Side-chain replacements in a minibinder against methylmalonyl-CoA mutase

The target sequence, from the large subunit of a bacterial methylmalonyl-CoA mutase: MTFNQPPPYSPRVVMAKTSLDGHWRGITIVEHALREAGFEIVLLGMATRDEIMSAVIQEDPDLVGLNVGGRLDLVLSLVDEIAKLESPPPVIVGGIITPSAKRTLEALGVDAFPPGSKLTSIVEAAKRLTNFN

The starting minibinder, 75 residues long: MPRLYYETRDPEDREFYREFERDLDRVYRRLERLDREEAREFIIELLEEGNYWLLERLEYYYFDEEDFRRLLRLR

Here is the predicted structure of the unmutated complex.
Amino acid sequence: MTFNQPPPYSPRVVMAKTSLDGHWRGITIVEHALREAGFEIVLLGMATRDEIMSAVIQEDPDLVGLNVGGRLDLVLSLVDEIAKLESPPPVIVGGIITPSAKRTLEALGVDAFPPGSKLTSIVEAAKRLTNFN
Amino acid sequence: MPRLYYETRDPEDREFYREFERDLDRVYRRLERLDREEAREFIIELLEEGNYWLLERLEYYYFDEEDFRRLLRLR
Repeated sequence: MTFNQPPPYSPRVVMAKTSLDGHWRGITIVEHALREAGFEIVLLGMATRDEIMSAVIQEDPDLVGLNVGGRLDLVLSLVDEIAKLESPPPVIVGGIITPSAKRTLEALGVDAFPPGSKLTSIVEAAKRLTNFN
Repeated sequence: MPRLYYETRDPEDREFYREFERDLDRVYRRLERLDREEAREFIIELLEEGNYWLLERLEYYYFDEEDFRRLLRLR
């Protein structure tokens, strides 16, 4: 056991759903799983592109989690804009993601979690991307 | 329940939407035959199996937000 080390830093995650369709349960379930794993969560809920970008800039998170709410174009725009930041955080995307959308996201270096993905897989990816254990 | 309408030329994406819609229909048909406590247990099973994205589409039938958070022990 390492004695005298400072307490582990709790990585900060900004989480948002990019749709205004009222479908909130999926992102809430993921939020709960990440909080249980020790992450600090800033949950925007359903948020506009501009609101998400403002929060990412203001919060300077270690990870961004986006839920696709039927607007893959919006998610791709956000991924592109986040990648242009000075120190861009990694991005993970979950939701109702088609096989072609998954390939597109992965080609951009984004981990994608379509239906059938386990919560443990999302938590493991978040830990890896933030160097948190 | 609204269908997932995605006009796409990708046959794999079309099959994905068909499979997801069939799974969702199966879940709804089972829920229709369950009382509230049985439905709660079935929803917990879906969560444990990693089927929580299906739950995203169930929001209008069984629980308001407070009931759903209480079911999942969310605060």

No binder described here was made or assayed; all structures and binding effects were computed.

The site spanned loops and neighboring helices. The binder's first helix laid Phe16 and Phe20 against target Ile96 and Pro115, with acidic side chains facing target Thr98, Ser100 and Arg103. From its third helix, Trp53 rested on target Gly94 and Gly95, and Glu56 reached target Lys17. Its fourth helix lay along target Trp24, Arg25 and Ile29. Each round altered the working design, meaning the best binder so far.

In round 1, p.Glu65Arg was predicted to be tolerated, with no real gain. Both glutamate and arginine leaned on target Trp24 from the binder's fourth helix, suggesting that this contact depended little on charge. The starting sequence remained the working design.

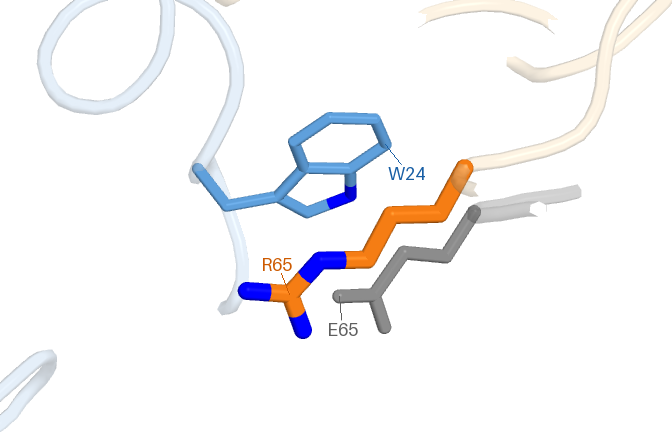
The p.Glu65Arg replacement beside target Trp24, with the old side chain gray, the new one orange and the target blue. Only one of the repeated predictions is pictured each time, with dashes for its possible hydrogen bonds; some don't hold up in repeat predictions, and the text doesn't count them.

Round 2 combined p.Gly50Ile and p.Glu56Lys, and the pair was predicted to be severely damaging. Binder Gly50 had sat in a loop grazing target Gly116 to Lys118, while binder Glu56 had formed a salt bridge with target Lys17. The variant could not be placed reliably and was dropped. Crowding by isoleucine and repulsion between lysines were both plausible causes, but could not be separated.

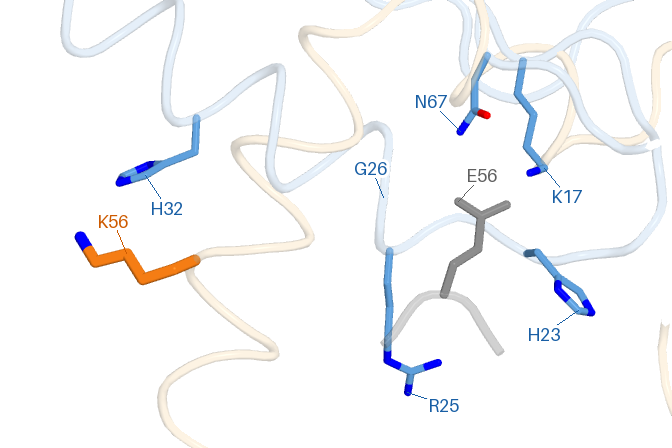
The p.Glu56Lys replacement, laid onto the earlier pose, near target Lys17, His23 and Asn67.

Round 3 tried p.Phe63Leu, which was predicted to be neutral and was not kept. The backbone of this binder loop residue had hydrogen-bonded to target Arg25, whereas leucine only brushed it. That bond was apparently dispensable.

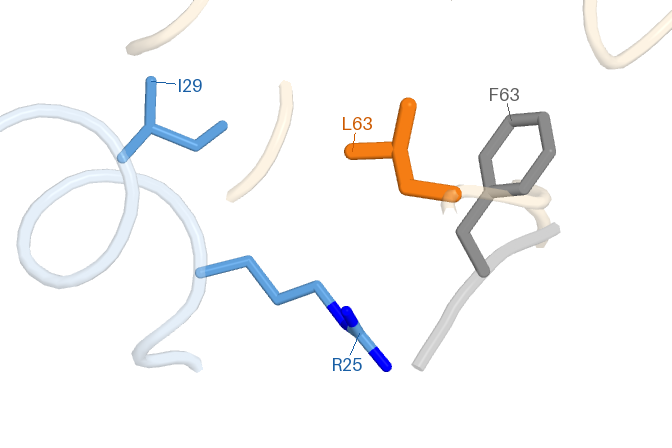
The p.Phe63Leu replacement near target Arg25 and Ile29, with the old binder laid onto the new pose.

In round 4, p.Tyr52Leu was predicted to be advantageous. Tyrosine, in the binder's third helix, had touched target Ile29 and Leu119 and hydrogen-bonded to the backbone of target Ser117. Leucine settled against target Gly26 and Ile29, while binder Gly50 gained a backbone hydrogen bond with target Gly116 and binder Trp53 traded a hydrogen bond to target Pro114 for packing. The smaller hydrophobic side chain may have let its neighbors seat better. It entered the working design.

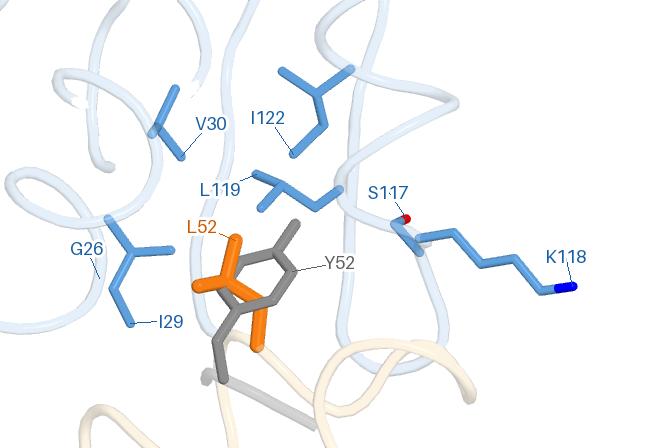
The p.Tyr52Leu replacement among target Gly26, Ile29, Ser117 and Leu119.

Round 5 brought p.Phe63Leu and p.Glu65Arg together, a combination predicted to be advantageous. Binder Leu63 made no lasting contact, but position 65 left target Trp24 for a salt bridge with target Glu36. Binder Arg69 joined it there, and binder Phe68 gained packing on target His32 and Ala33. The fourth helix seemed to have shifted toward a complementary charge. Neither replacement had helped alone in the starting design, so the benefit may have required their pairing or binder Leu52. Both were carried forward.

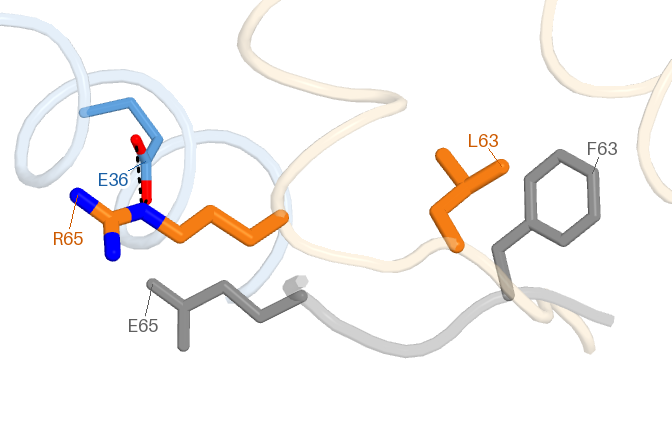
The p.Glu65Arg and p.Phe63Leu replacements with target Glu36, the old binder laid onto the new pose.

Round 6 paired p.Glu12Gln with p.Arg57Trp and was predicted to be damaging. In the binder's first helix, Gln12 made a hydrogen bond to target Arg103 where glutamate had made a salt bridge. Tryptophan at binder loop position 57 still lay against target His23 and Ile96 but lost arginine's salt bridge to target Asp21. Either missing charge pair could have mattered, and neither replacement was kept.

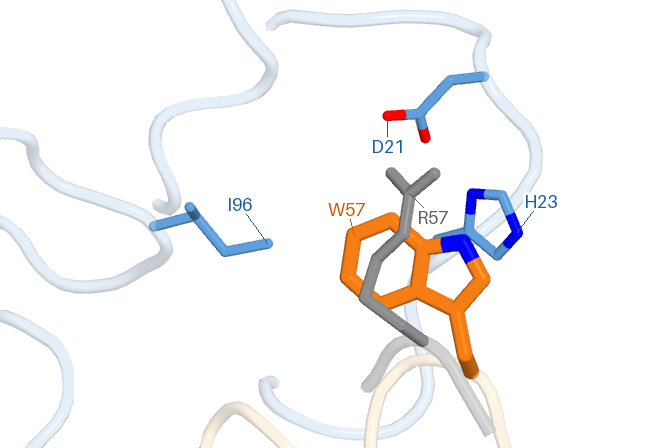
The p.Arg57Trp replacement beside target Asp21, His23 and Ile96.

The replacement in round 7, p.Glu56Asp, was predicted to be tolerated. The shorter acid kept the salt bridge to target Lys17 and exchanged a hydrogen bond with target Asn67 for one to the backbone of target Gly26. The trade appeared even, and the working design stood.

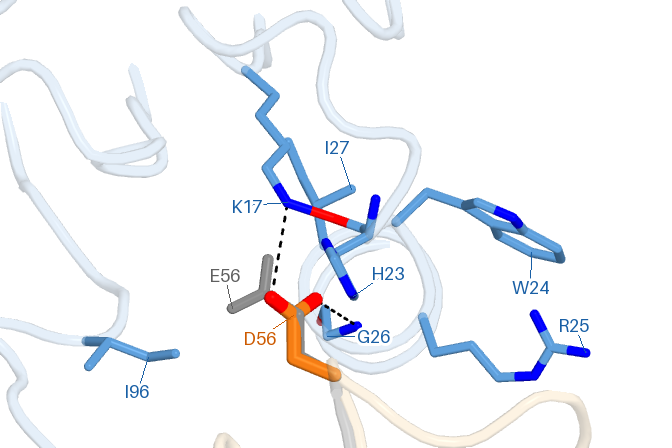
The p.Glu56Asp replacement near target Lys17, His23 and Gly26.

In round 8, p.Glu56Val was predicted to be tolerated, without benefit. Valine touched target His23 but gave up the polar bonds to target Lys17 and Asn67. The contacts did not explain why this cost so little, but the salt bridge was evidently not essential here. The working design retained Glu56.

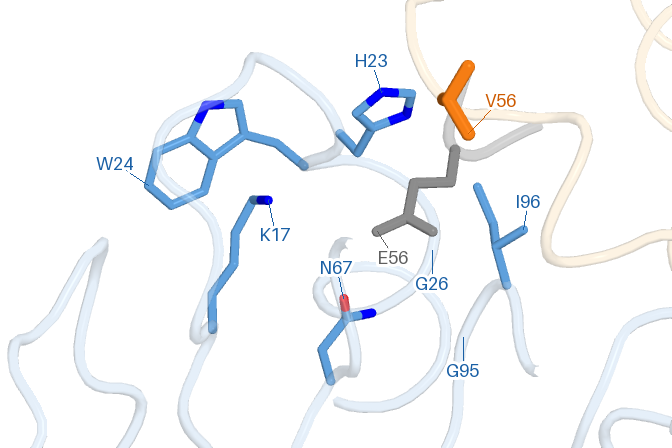
The p.Glu56Val replacement near target Lys17, His23 and Asn67.

Round 9 introduced p.Arg57Glu and p.Phe68Val, together predicted to be damaging. Binder position 57 lost its salt bridge and now carried the same charge as target Asp21. Valine in the binder's fourth helix still met target His32 and Ala33, but no longer reached target Ile29 and Leu119. Either change could have been responsible, and both were discarded.

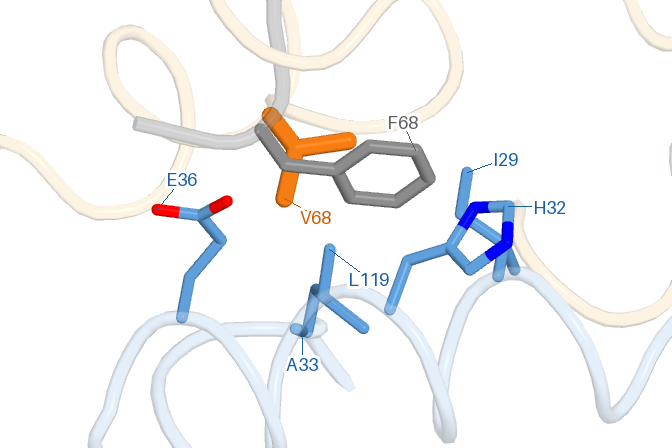
The p.Phe68Val replacement among target Ile29, His32, Ala33 and Leu119.

In round 10, p.Phe68Asn alone was predicted to be damaging. The aromatic ring had spanned target Ile29, His32, Ala33 and Leu119, whereas asparagine merely grazed target Arg25. A small polar side chain probably could not cover this largely hydrophobic patch, and the binder kept Phe68.

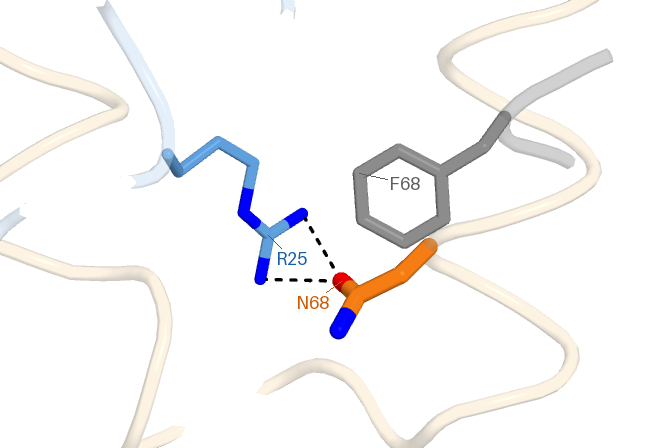
The p.Phe68Asn replacement near target Arg25, with the old binder laid onto the new pose.

Round 11 tested p.Phe20Ala, which was predicted to be severely damaging. Phenylalanine had covered target Ile96 and Pro115, while alanine held no stable contact. Binder Trp53 also lost its packing on target Gly94 and Gly95 and its hydrogen bond to the backbone of target Phe113. Binder Phe20 therefore seemed both to cover the target and to brace the tryptophan, and it stayed.

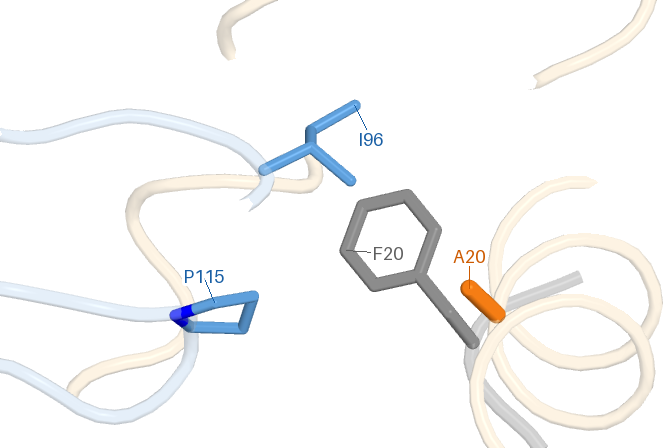
The p.Phe20Ala replacement beside target Ile96 and Pro115.

For round 12, p.Trp53Gln was predicted to be damaging. Glutamine hydrogen-bonded to the target backbone at Phe113 and Pro114, but lost tryptophan's packing on target Gly26, Gly94 and Pro114. Glycines leave backbone exposed for a broad, flat ring to lie on, and hydrogen bonds apparently could not replace that fit. The variant was set aside.

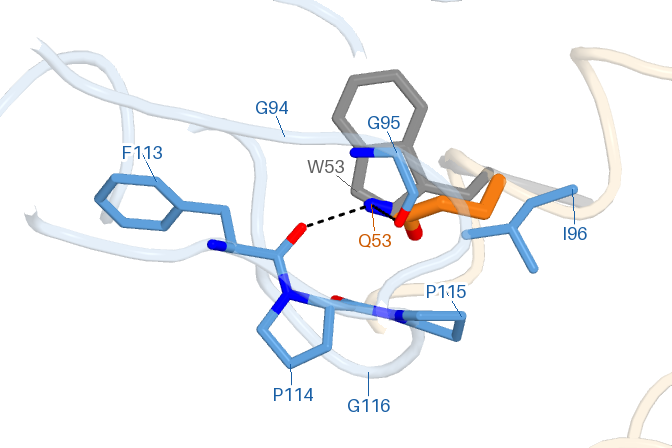
The p.Trp53Gln replacement among target Gly94, Gly95, Phe113, Pro114 and Pro115.

In round 13, p.Glu12Asp was predicted to be neutral. Like glutamate, aspartate rested on target Pro99 and formed a salt bridge with target Arg103, so side-chain length seemed unimportant. The working design was unchanged.

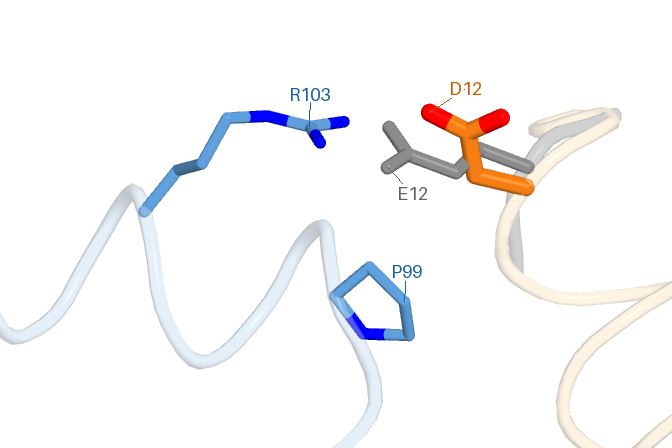
The p.Glu12Asp replacement beside target Pro99 and Arg103.

Round 14 joined p.Asp13Leu to p.Glu59Ser, and the result was predicted to be severely damaging. Asp13, in the binder's first helix, had hydrogen-bonded to target Thr98 and Ser100, including the serine's backbone. Binder loop residue Glu59 had bonded to target His23. No reliable binding arrangement emerged, and the pair was rejected. Leucine's side chain cannot form hydrogen bonds, and the bond to target His23 had vanished harmlessly in rounds 7 and 13, so p.Asp13Leu was the likelier cause, though it was never tested alone.

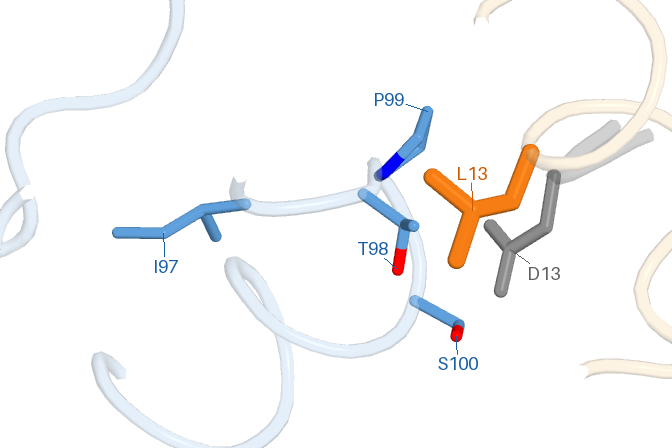
The p.Asp13Leu replacement, laid onto the earlier pose, near target Thr98, Pro99 and Ser100.

In round 15, p.Tyr61Ser was predicted to be advantageous. Tyrosine in this binder loop had pressed against target Arg25, which serine only skimmed. Binder Glu56 gained packing on target Trp24 and hydrogen bonds to the target backbone at Arg25 and Gly26, although binder Arg57 lost contact with target Asp21 and Ile96. Removing the bulky ring may have let the neighboring backbones fit more closely. Ser61 joined the working design.

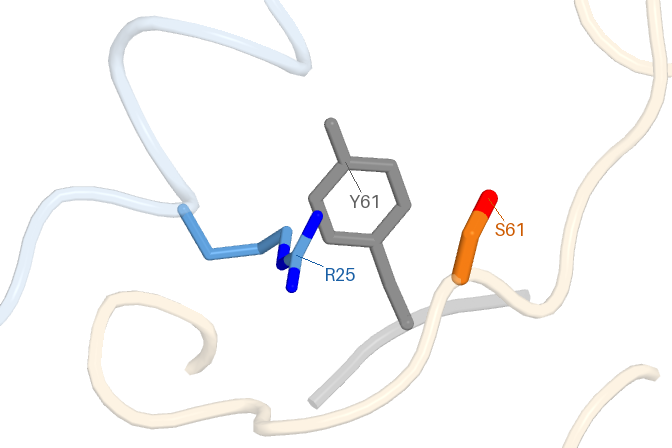
The p.Tyr61Ser replacement near target Arg25, with the old binder laid onto the new pose.

Round 16 combined p.Tyr28Gln and p.Glu56Asp, which were predicted to be damaging. Position 28, in the binder's first helix, had no persistent target contact before or after. Binder Asp56 lacked glutamate's bonds to target Lys17 and Asn67, yet valine had shed those without penalty in round 8. Glutamate's reach may have mattered more alongside binder Ser61, or Tyr28 may have supported the binder's fold. Neither replacement was adopted.

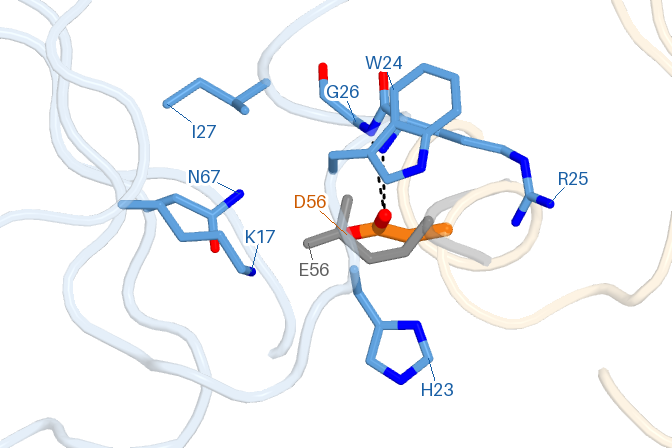
The p.Glu56Asp replacement among target Lys17, His23, Arg25, Gly26 and Asn67.

The best design overall came from round 15 and carried p.Tyr52Leu, p.Tyr61Ser, p.Phe63Leu and p.Glu65Arg. Together these were predicted to be strongly advantageous over the start, with a confidently modelled interface.

Its sequence was: MPRLYYETRDPEDREFYREFERDLDRVYRRLERLDREEAREFIIELLEEGNLWLLERLEYSYLDREDFRRLLRLR

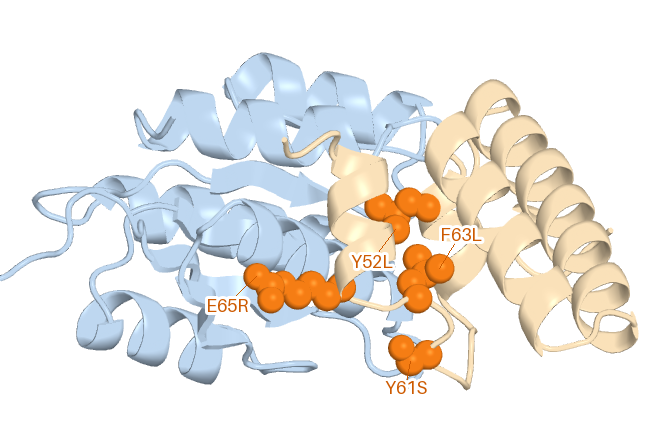
The whole final complex, with the target pale blue, the binder pale orange and side chains that differ from the start as orange spheres.

Against this target, the predictions favored large aromatic anchors on the binder: Phe20 over target Ile96 and Pro115, Trp53 over target Gly94 and Gly95, and Phe68 across target Ile29, Ala33 and Leu119. Binder Phe16 shared the first patch but was never varied. Around these anchors, the favored designs had an acid at position 12 facing target Arg103, Asp13 bonding to target Thr98 and Ser100, and arginines at 65 and 69 facing target Glu36. Smaller side chains were preferred at binder positions 52 (leucine) and 61 (serine), while position 56 allowed some variety, with glutamate the safest choice. The predictions argued against replacing the anchors with small or polar residues and, less firmly because the changes came in pairs, against bulk at binder position 50, lysine at 56, losing Arg57 or making position 13 hydrophobic.